The target is a cytoplasmic protein from Enterobacteriaceae.

Target sequence: MFLVSLDATRGNILHLSTNYTQHQTGDSLRYSYKGNTEPTMHHRDIVQKVDMREAQFLRRSQFDEIQYGSAVLKRNGKGAILRPVITAHGHFRILKIRYPDVKTHIISHECFLRGAIITAWADQFRQQQGELWFVEEEISDSNADTPWHFKGTTYHGWWQNQWQRWEQGNNCKMVCLLTGASLERGANVSLATSRCFITWLTDQHDFTQSALLSAGRVTQMLTSLALKYNESLTPSC

Starting nanobody, numbered sequentially like the target: QVQLVESGGGLVQPGRSLRLSCAASGYSSSDDLRAWYRQAPGKQRELVASILGNLPDYYADSVKGRFTISRDNGKNTVYLQMNSLKPEDTAVYYCNVGFQQYWGQGTQVTVSS

This is the structural model for those sequences.
Amino acid sequence: MFLVSLDATRGNILHLSTNYTQHQTGDSLRYSYKGNTEPTMHHRDIVQKVDMREAQFLRRSQFDEIQYGSAVLKRNGKGAILRPVITAHGHFRILKIRYPDVKTHIISHECFLRGAIITAWADQFRQQQGELWFVEEEISDSNADTPWHFKGTTYHGWWQNQWQRWEQGNNCKMVCLLTGASLERGANVSLATSRCFITWLTDQHDFTQSALLSAGRVTQMLTSLALKYNESLTPSC
Amino acid sequence: QVQLVESGGGLVQPGRSLRLSCAASGYSSSDDLRAWYRQAPGKQRELVASILGNLPDYYADSVKGRFTISRDNGKNTVYLQMNSLKPEDTAVYYCNVGFQQYWGQGTQVTVSS
Repeated sequence: MFLVSLDATRGNILHLSTNYTQHQTGDSLRYSYKGNTEPTMHHRDIVQKVDMREAQFLRRSQFDEIQYGSAVLKRNGKGAILRPVITAHGHFRILKIRYPDVKTHIISHECFLRGAIITAWADQFRQQQGELWFVEEEISDSNADTPWHFKGTTYHGWWQNQWQRWEQGNNCKMVCLLTGASLERGANVSLATSRCFITWLTDQHDFTQSALLSAGRVTQMLTSLALKYNESLTPSC
Repeated sequence: QVQLVESGGGLVQPGRSLRLSCAASGYSSSDDLRAWYRQAPGKQRELVASILGNLPDYYADSVKGRFTISRDNGKNTVYLQMNSLKPEDTAVYYCNVGFQQYWGQGTQVTVSS
């Protein structure tokens, strides 16, 4: 698993983290656990996808998603494998230090990302100064340039958050403003910069050869590729 | 305000060693990405080495086995130990913090017989 945060306007990578760490509090400090949450579903309807994911969040235990003392899944060589939620907290803590005044946060529809961002910018959210958006996307044509058309709102999850539905030809998305009243501003809320990077990454030879690499080597390869991606960007890309 | 100050450059003979330092101020994180780049005359800037947290992430093929990146979080400083220097290592070396967010002004390294 890796996390990448990008500037939503410029498209450059701001930070990349993996669930591998060489940073240990001594070699004797180890945690092990067994447990999987696999909410993989095949969806033909994005509204149903959002509803089913929100229902899955209600069924998940806090202990299953945030287990202190069980952050290390597997040790390989000199490092450790972390749970995704721990990686997310570390990732956004670094970003808060570097970009303390970021006001708009756009994330994929994952509850552990929500928790980690709200924790990192807690003062901003307590003061009602920040926006946090969930995004669910089904993109069939990544080159479409027609306008997004608003198609209505639906309510999902325990808190009945308001989700906006948008369509662009064969593409669709749903967005949810978690930190205020939802407005039709969702036309510009997307994961487009993340998709651009992932498409580029999957075409890289070093990435396609990564199946045989250790977790530490995958981390080195991904970090190097992220730096190369930023160098390849033009001002108008 | 973040400032990066490189030091340790100079003129040396082939086969000798230098240690570059980059001290950061106005910013401190033990888990960020730090990197060294170099730019030779008439060439594009290239990534030489990077370190994520305390894990060296990358070395260019031309420097593998000769150069070592490290950091001292207590001094908020990243180092590049350059051994067995070659004339083709002649460049301005730049410190970088945070996925190309902050740059130093550079330090000249010249390797000539």

Every structure and binding outcome here comes from computation, not from experiment.

In what direction, if any, does changing the nanobody's Phe99 to Leu move predicted binding?

Result: Sharply downward. In CDR3, Phe99 lies against target Ile13, Leu14, Leu16 and His15, and against a helix bearing Thr223, Ala226 and Leu227. The mutant has no reliable binding pose. Leucine is also hydrophobic, but probably too small to replace the ring.

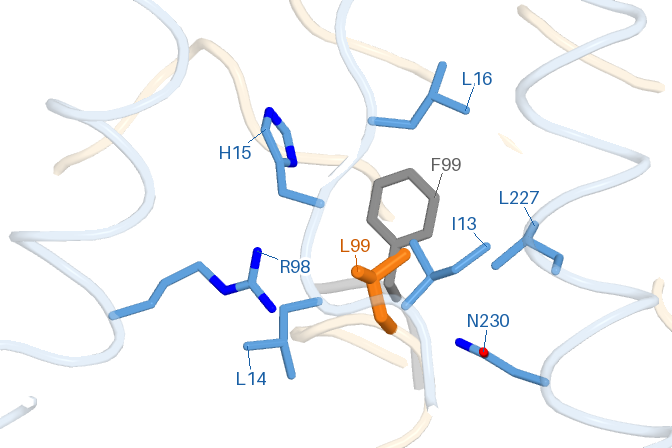
Phe99 to Leu near target residues 13 to 16 and Leu227, with the old side chain gray, the new one orange and target residues blue. The close-ups each come from a single predicted structure, whose polar contacts are dashed; some don't hold up in repeat predictions, and the text doesn't count them.

Which way does predicted affinity move with Asn54 to Val?

Result: Downward. This CDR2 asparagine only grazes target Gln22, yet the valine mutant cannot be placed with confidence. So light a contact does not explain the loss.

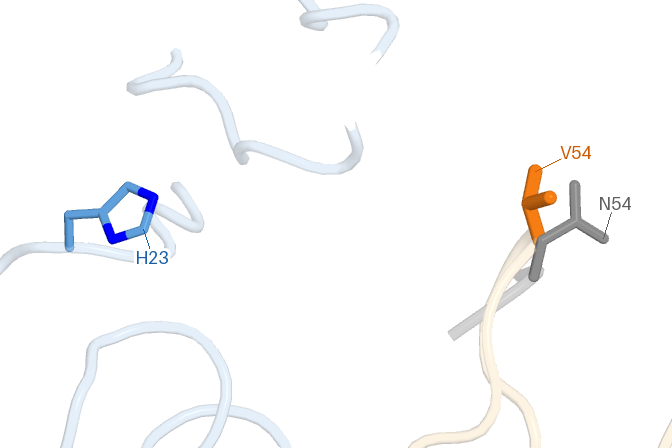
Asn54 to Val beside target His23.

Consider Gln100 to Asn. Does it raise, lower or preserve modelled binding?

Result: Lowers it greatly. Binder Gln100 rests on target Leu227 and hydrogen bonds to its backbone, as well as to Asn230 and Glu231. No convincing pose remains. Asparagine is one carbon shorter and may miss bonds that this particular design relies on.

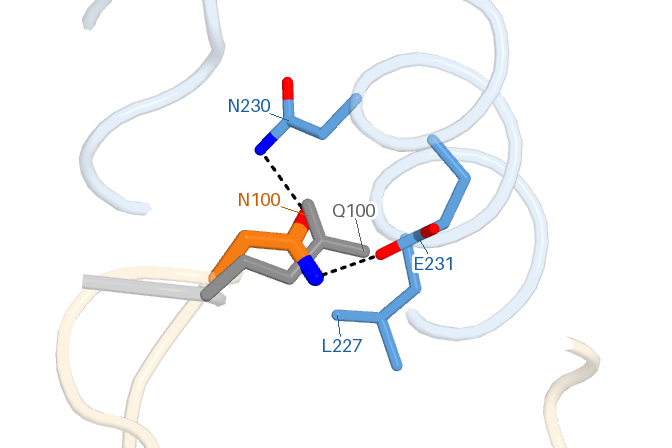
Gln100 to Asn with target Leu227, Asn230 and Glu231.

Would swapping the working design for the Gln101 to Arg mutant improve predicted binding?

Result: No, a large setback. Binder Gln101 hydrogen bonds to target Arg98 and Tyr99, whereas the mutant finds no dependable pose. A longer, positive side chain plausibly sits badly beside the target's own arginine.

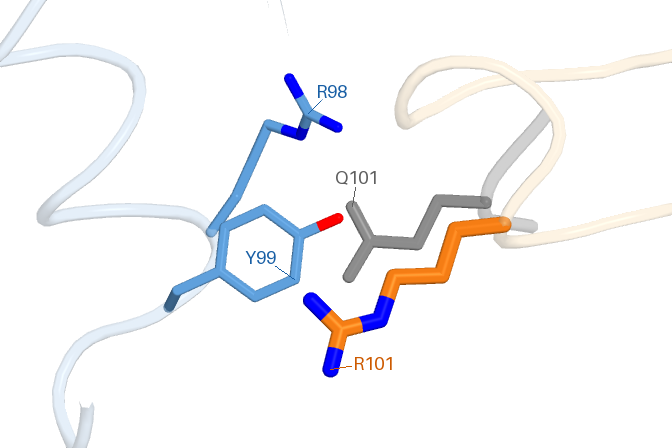
Gln101 to Arg, overlaid on the earlier pose, with target Arg98 and Tyr99.

In what direction, if any, does Asp31 to Ile move computed binding?

Result: Far downward. Asp31 in CDR1 touches target Ile94, so a hydrophobic replacement sounds reasonable, but the pose becomes uncertain. Perhaps the negative charge matters near target Arg98.

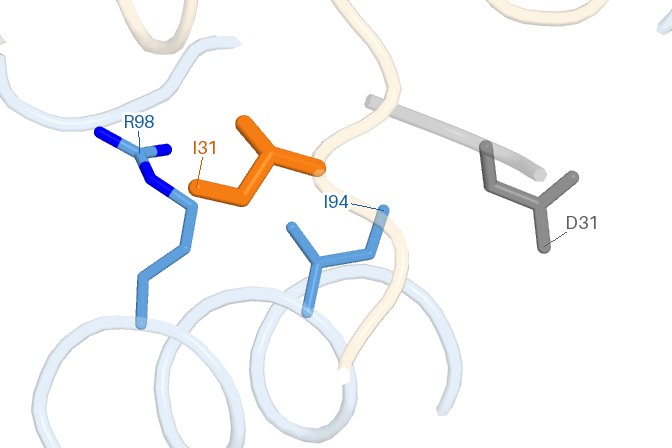
Asp31 to Ile, overlaid on the earlier pose, with target Ile94 and Arg98.

Which way does predicted affinity move with Ser29 to Phe, Leu52 to Asn and Pro56 to Leu together?

Result: Upward, and this mutant replaces the starting nanobody as the working design. Where Pro56 makes a backbone hydrogen bond to target Gln220, Leu56 nestles against target Tyr20, Gln22, Gly216 and Thr219. Phe29 finds no lasting partner, and position 52 still only brushes the target. Binder Asp32 gains a salt bridge to target Arg98, while binder Asp57 loses its packing. Leucine's broader contact may help, but no substitution is tested alone.

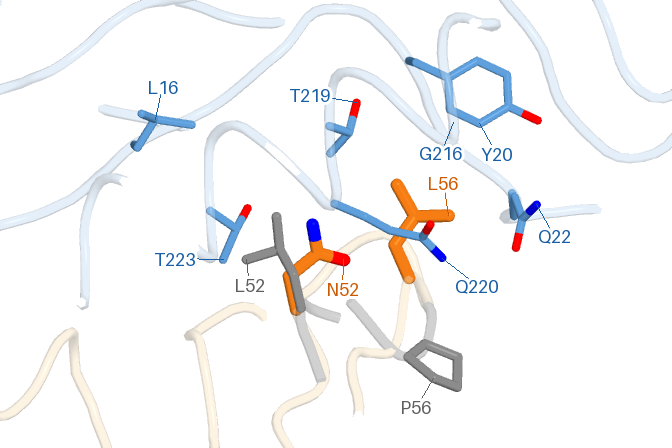
Pro56 to Leu and Leu52 to Asn near target Tyr20, Gln22, Thr219 and Gln220.

Consider Gly53 to Thr, Tyr58 to Glu and Gln101 to Ile. Do they raise, lower or preserve expected binding?

Result: They lower it greatly, leaving no trustworthy pose. In the working design, Gly53's backbone bonds to target His23, Tyr58 leans on target Ser224, and Gln101 bonds to target Tyr99. Stiffening the loop, removing the ring or losing the amide could each be responsible.

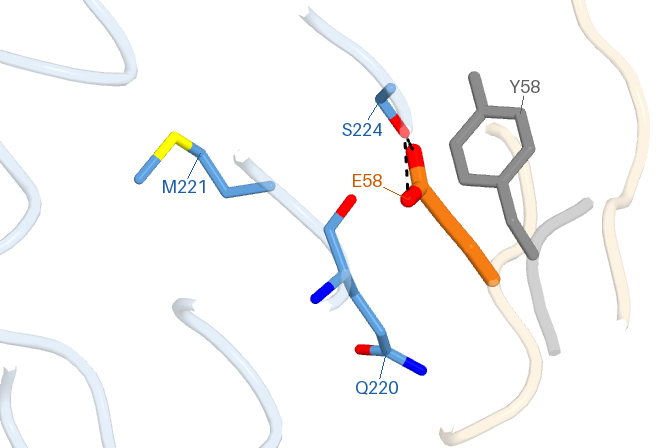
Tyr58 to Glu with target Gln220, Met221 and Ser224.

Would Gln101 to Arg improve predicted binding in the current working design?

Result: No, again a large setback. Arg101 lies against target Arg98 and Tyr99 but lacks glutamine's hydrogen bond to the tyrosine. Binder Asp32 and Gly98 both lose contacts with target Arg98, consistent with like charges disturbing this patch. New bonds from binder Arg45 and Gln100 to target Glu231 do not compensate.

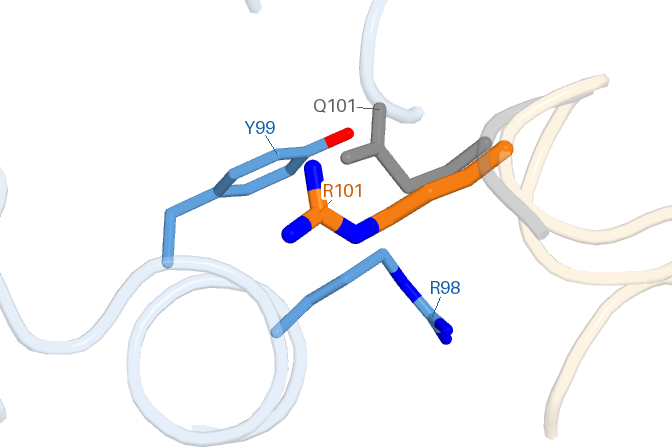
Gln101 to Arg beside target Arg98 and Tyr99.

In what direction, if any, does Phe99 to Ser move modelled binding?

Result: Steeply downward. The ring covers target residues 13 to 16 and Leu227, and without it no clear pose emerges. Small, polar serine presumably leaves this largely hydrophobic site unfilled.

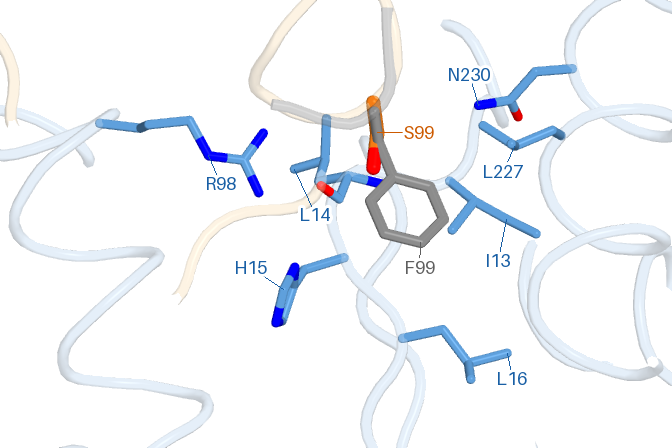
Phe99 to Ser, overlaid on the earlier pose, near target residues 13 to 16 and Leu227.

Which way does predicted affinity move with Gln100 to Asn in the current working design?

Result: Upward, and the substitution is kept. Asn100 gives up glutamine's hydrogen bonds to target Leu227 and Asn230, but binder Phe99 gains a backbone bond to that same Asn230 and contact with target Thr223. The shorter side chain may let its neighbour settle in. Since this substitution hurts the starting design, its effect evidently depends on the changes at positions 29, 52 and 56.

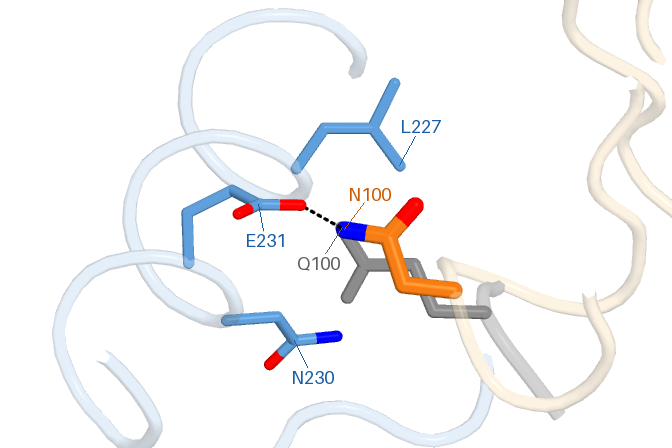
Gln100 to Asn beside target Leu227, Asn230 and Glu231.

Consider Tyr58 to Gly. Does it raise, lower or preserve computed binding?

Result: Lowers it greatly. Tyr58 presses on target Gln220, which glycine hardly reaches, and binder Leu55 also loses its hold on target His23. Removing the ring probably costs both contact surface and support for CDR2.

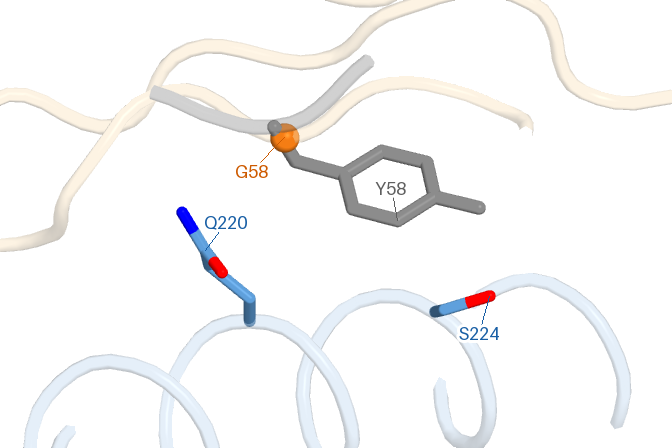
Tyr58 to Gly with target Gln220 and Ser224.

Would a mutant with Leu55 to Met and Tyr102 to Arg improve predicted binding?

Result: Yes, and it becomes the working design. Position 55 trades target His23 for Thr219, while position 102 goes from skimming target Arg98 to having no stable contact. The nanobody shifts: framework Arg45 meets target Glu231 and Leu47 meets target Ser224 and Lys228, as CDR1 loses contacts with target Arg93, Ile94 and Ile97. The gain may come from this new seating, and neither substitution can be credited alone.

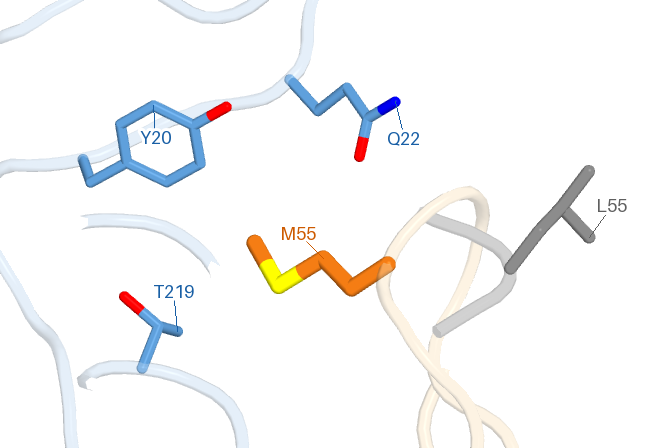
Leu55 to Met, with the old binder overlaid on the new pose, near target Tyr20, Gln22 and Thr219.

In what direction, if any, do Ser30 to Val, Leu33 to Met and Asn54 to Thr move expected binding?

Result: Far downward. Val30 has no consistent partner, Met33 keeps leucine's contacts with target Thr223 and Leu227, and Thr54 still hydrogen bonds to target Gln22. However, binder Leu56, Asp57 and Tyr58 all lose contacts with target Gln220. That may explain the drop, though the substitution responsible is unknown.

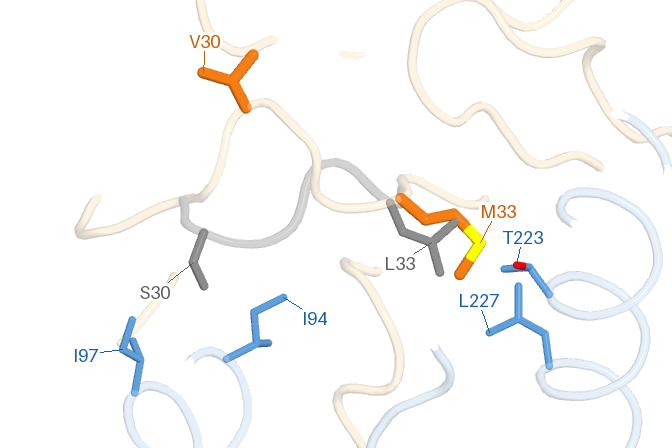
Leu33 to Met and Ser30 to Val with target Ile94, Ile97, Thr223 and Leu227.

Which way does predicted affinity move with Gly53 to Ser, Phe99 to Leu and Gln101 to Lys?

Result: Sharply downward, with no credible pose. In the working design, Gly53 has no regular contact, Phe99 fills its hydrophobic site, and Gln101 now bonds to target Arg10 and touches Asn12. Leucine at 99 is the leading suspect, given its earlier effect alone, and lysine near Arg10 may add repulsion.

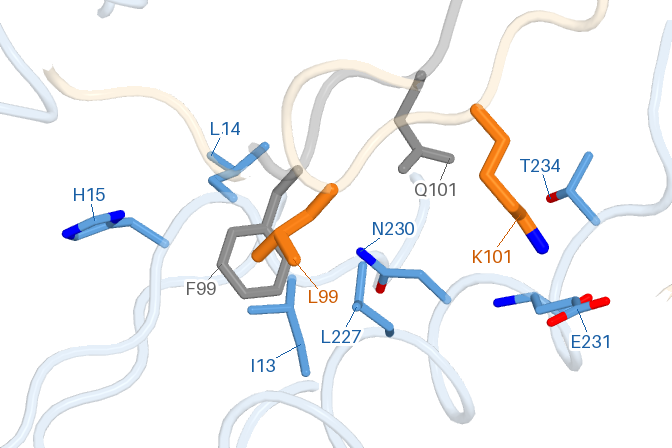
Phe99 to Leu and Gln101 to Lys near target residues 13 to 15, Leu227 and Glu231.

Consider Tyr58 to Arg. Does it raise, lower or preserve modelled binding?

Result: Lowers it. Tyr58 lies along target Gln220, Ser224 and Lys228, hydrogen bonding to the lysine. Arg58 keeps Gln220 but turns toward target Met221 and forms a salt bridge with Asp206. Binder Leu33 and Leu47 both lose target Leu227, suggesting that the new charge pair cannot repay the lost packing.

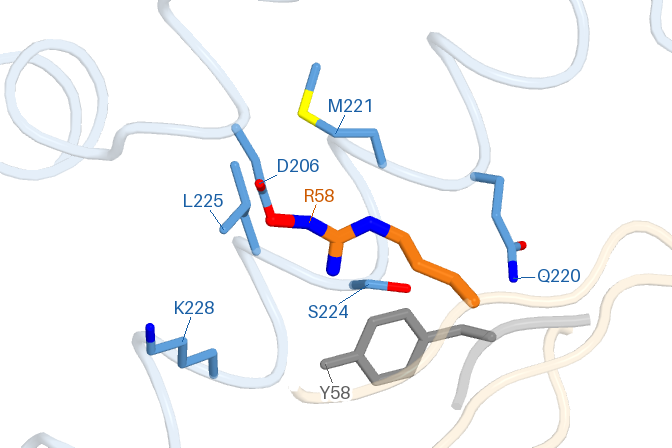
Tyr58 to Arg near target Asp206, Gln220, Met221, Ser224 and Lys228.

Would swapping the working design for the Phe99 to Ile mutant improve predicted binding?

Result: No, a large setback. Phenylalanine spans target residues 13 to 15, Ala226 and Leu227, whereas the mutant has no well-defined pose. As with leucine, hydrophobicity without the broad, flat ring seems insufficient.

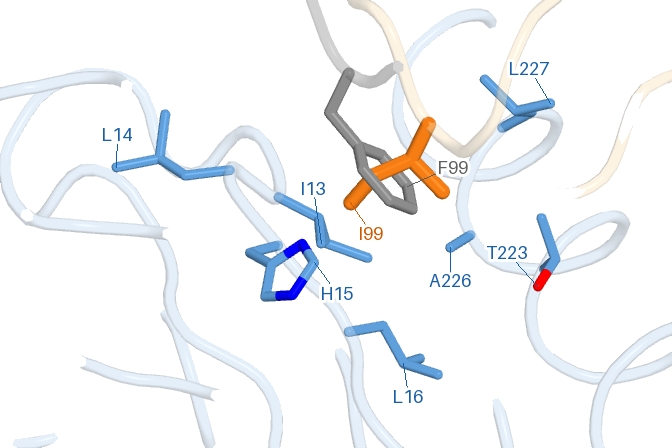
Phe99 to Ile near target residues 13 to 16, Ala226 and Leu227.

In what direction, if any, does Ala35 to Ile move computed binding?

Result: Downward. Isoleucine sits against target Leu227, which alanine scarcely reaches, and binder Phe29 picks up target Ile97, but binder Leu56 loses target Gln220. The extra bulk may nudge CDR2 out of place.

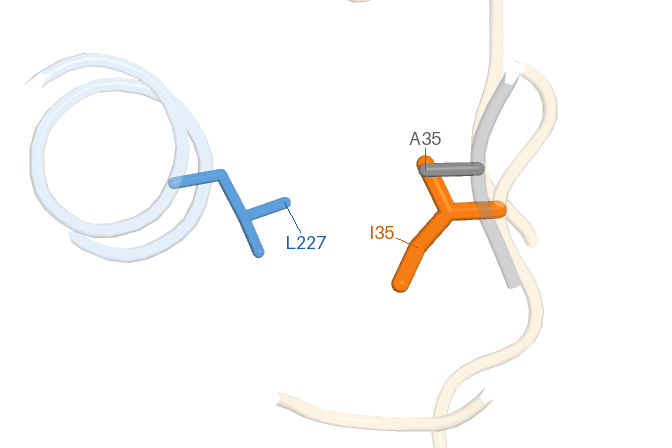
Ala35 to Ile beside target Leu227.

The best design overall carries Ser29 to Phe, Leu52 to Asn, Leu55 to Met, Pro56 to Leu, Gln100 to Asn and Tyr102 to Arg. It is predicted to bind far better than the start, through a confidently modelled interface.

Final sequence: QVQLVESGGGLVQPGRSLRLSCAASGYSFSDDLRAWYRQAPGKQRELVASINGNMLDYYADSVKGRFTISRDNGKNTVYLQMNSLKPEDTAVYYCNVGFNQRWGQGTQVTVSS

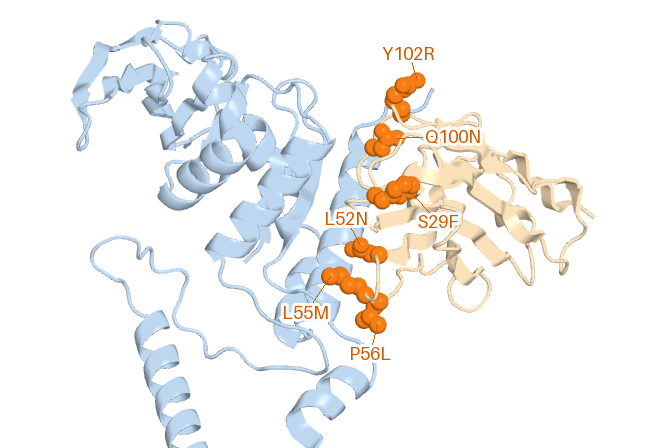
The whole final complex, with the target pale blue, the binder pale orange and the substituted side chains as orange spheres.

What does this target want from a binder? The predictions favor phenylalanine at binder position 99, between target residues 13 to 15 and the Leu227 helix. Along that helix they favor Tyr58, leucines at 33 and 47, a small residue at 35 and a CDR2 that holds target Gln220, while framework Tyr37, Arg45 and Trp103 gather around target Glu231. Neutral, polar glutamine suits binder position 101, and asparagine suits 100 only in the right background.

They disfavor smaller, nonaromatic residues at 99, positive charge at 101, loss of the ring at 58, and new contacts bought at the cost of packing on target Gln220 or Leu227.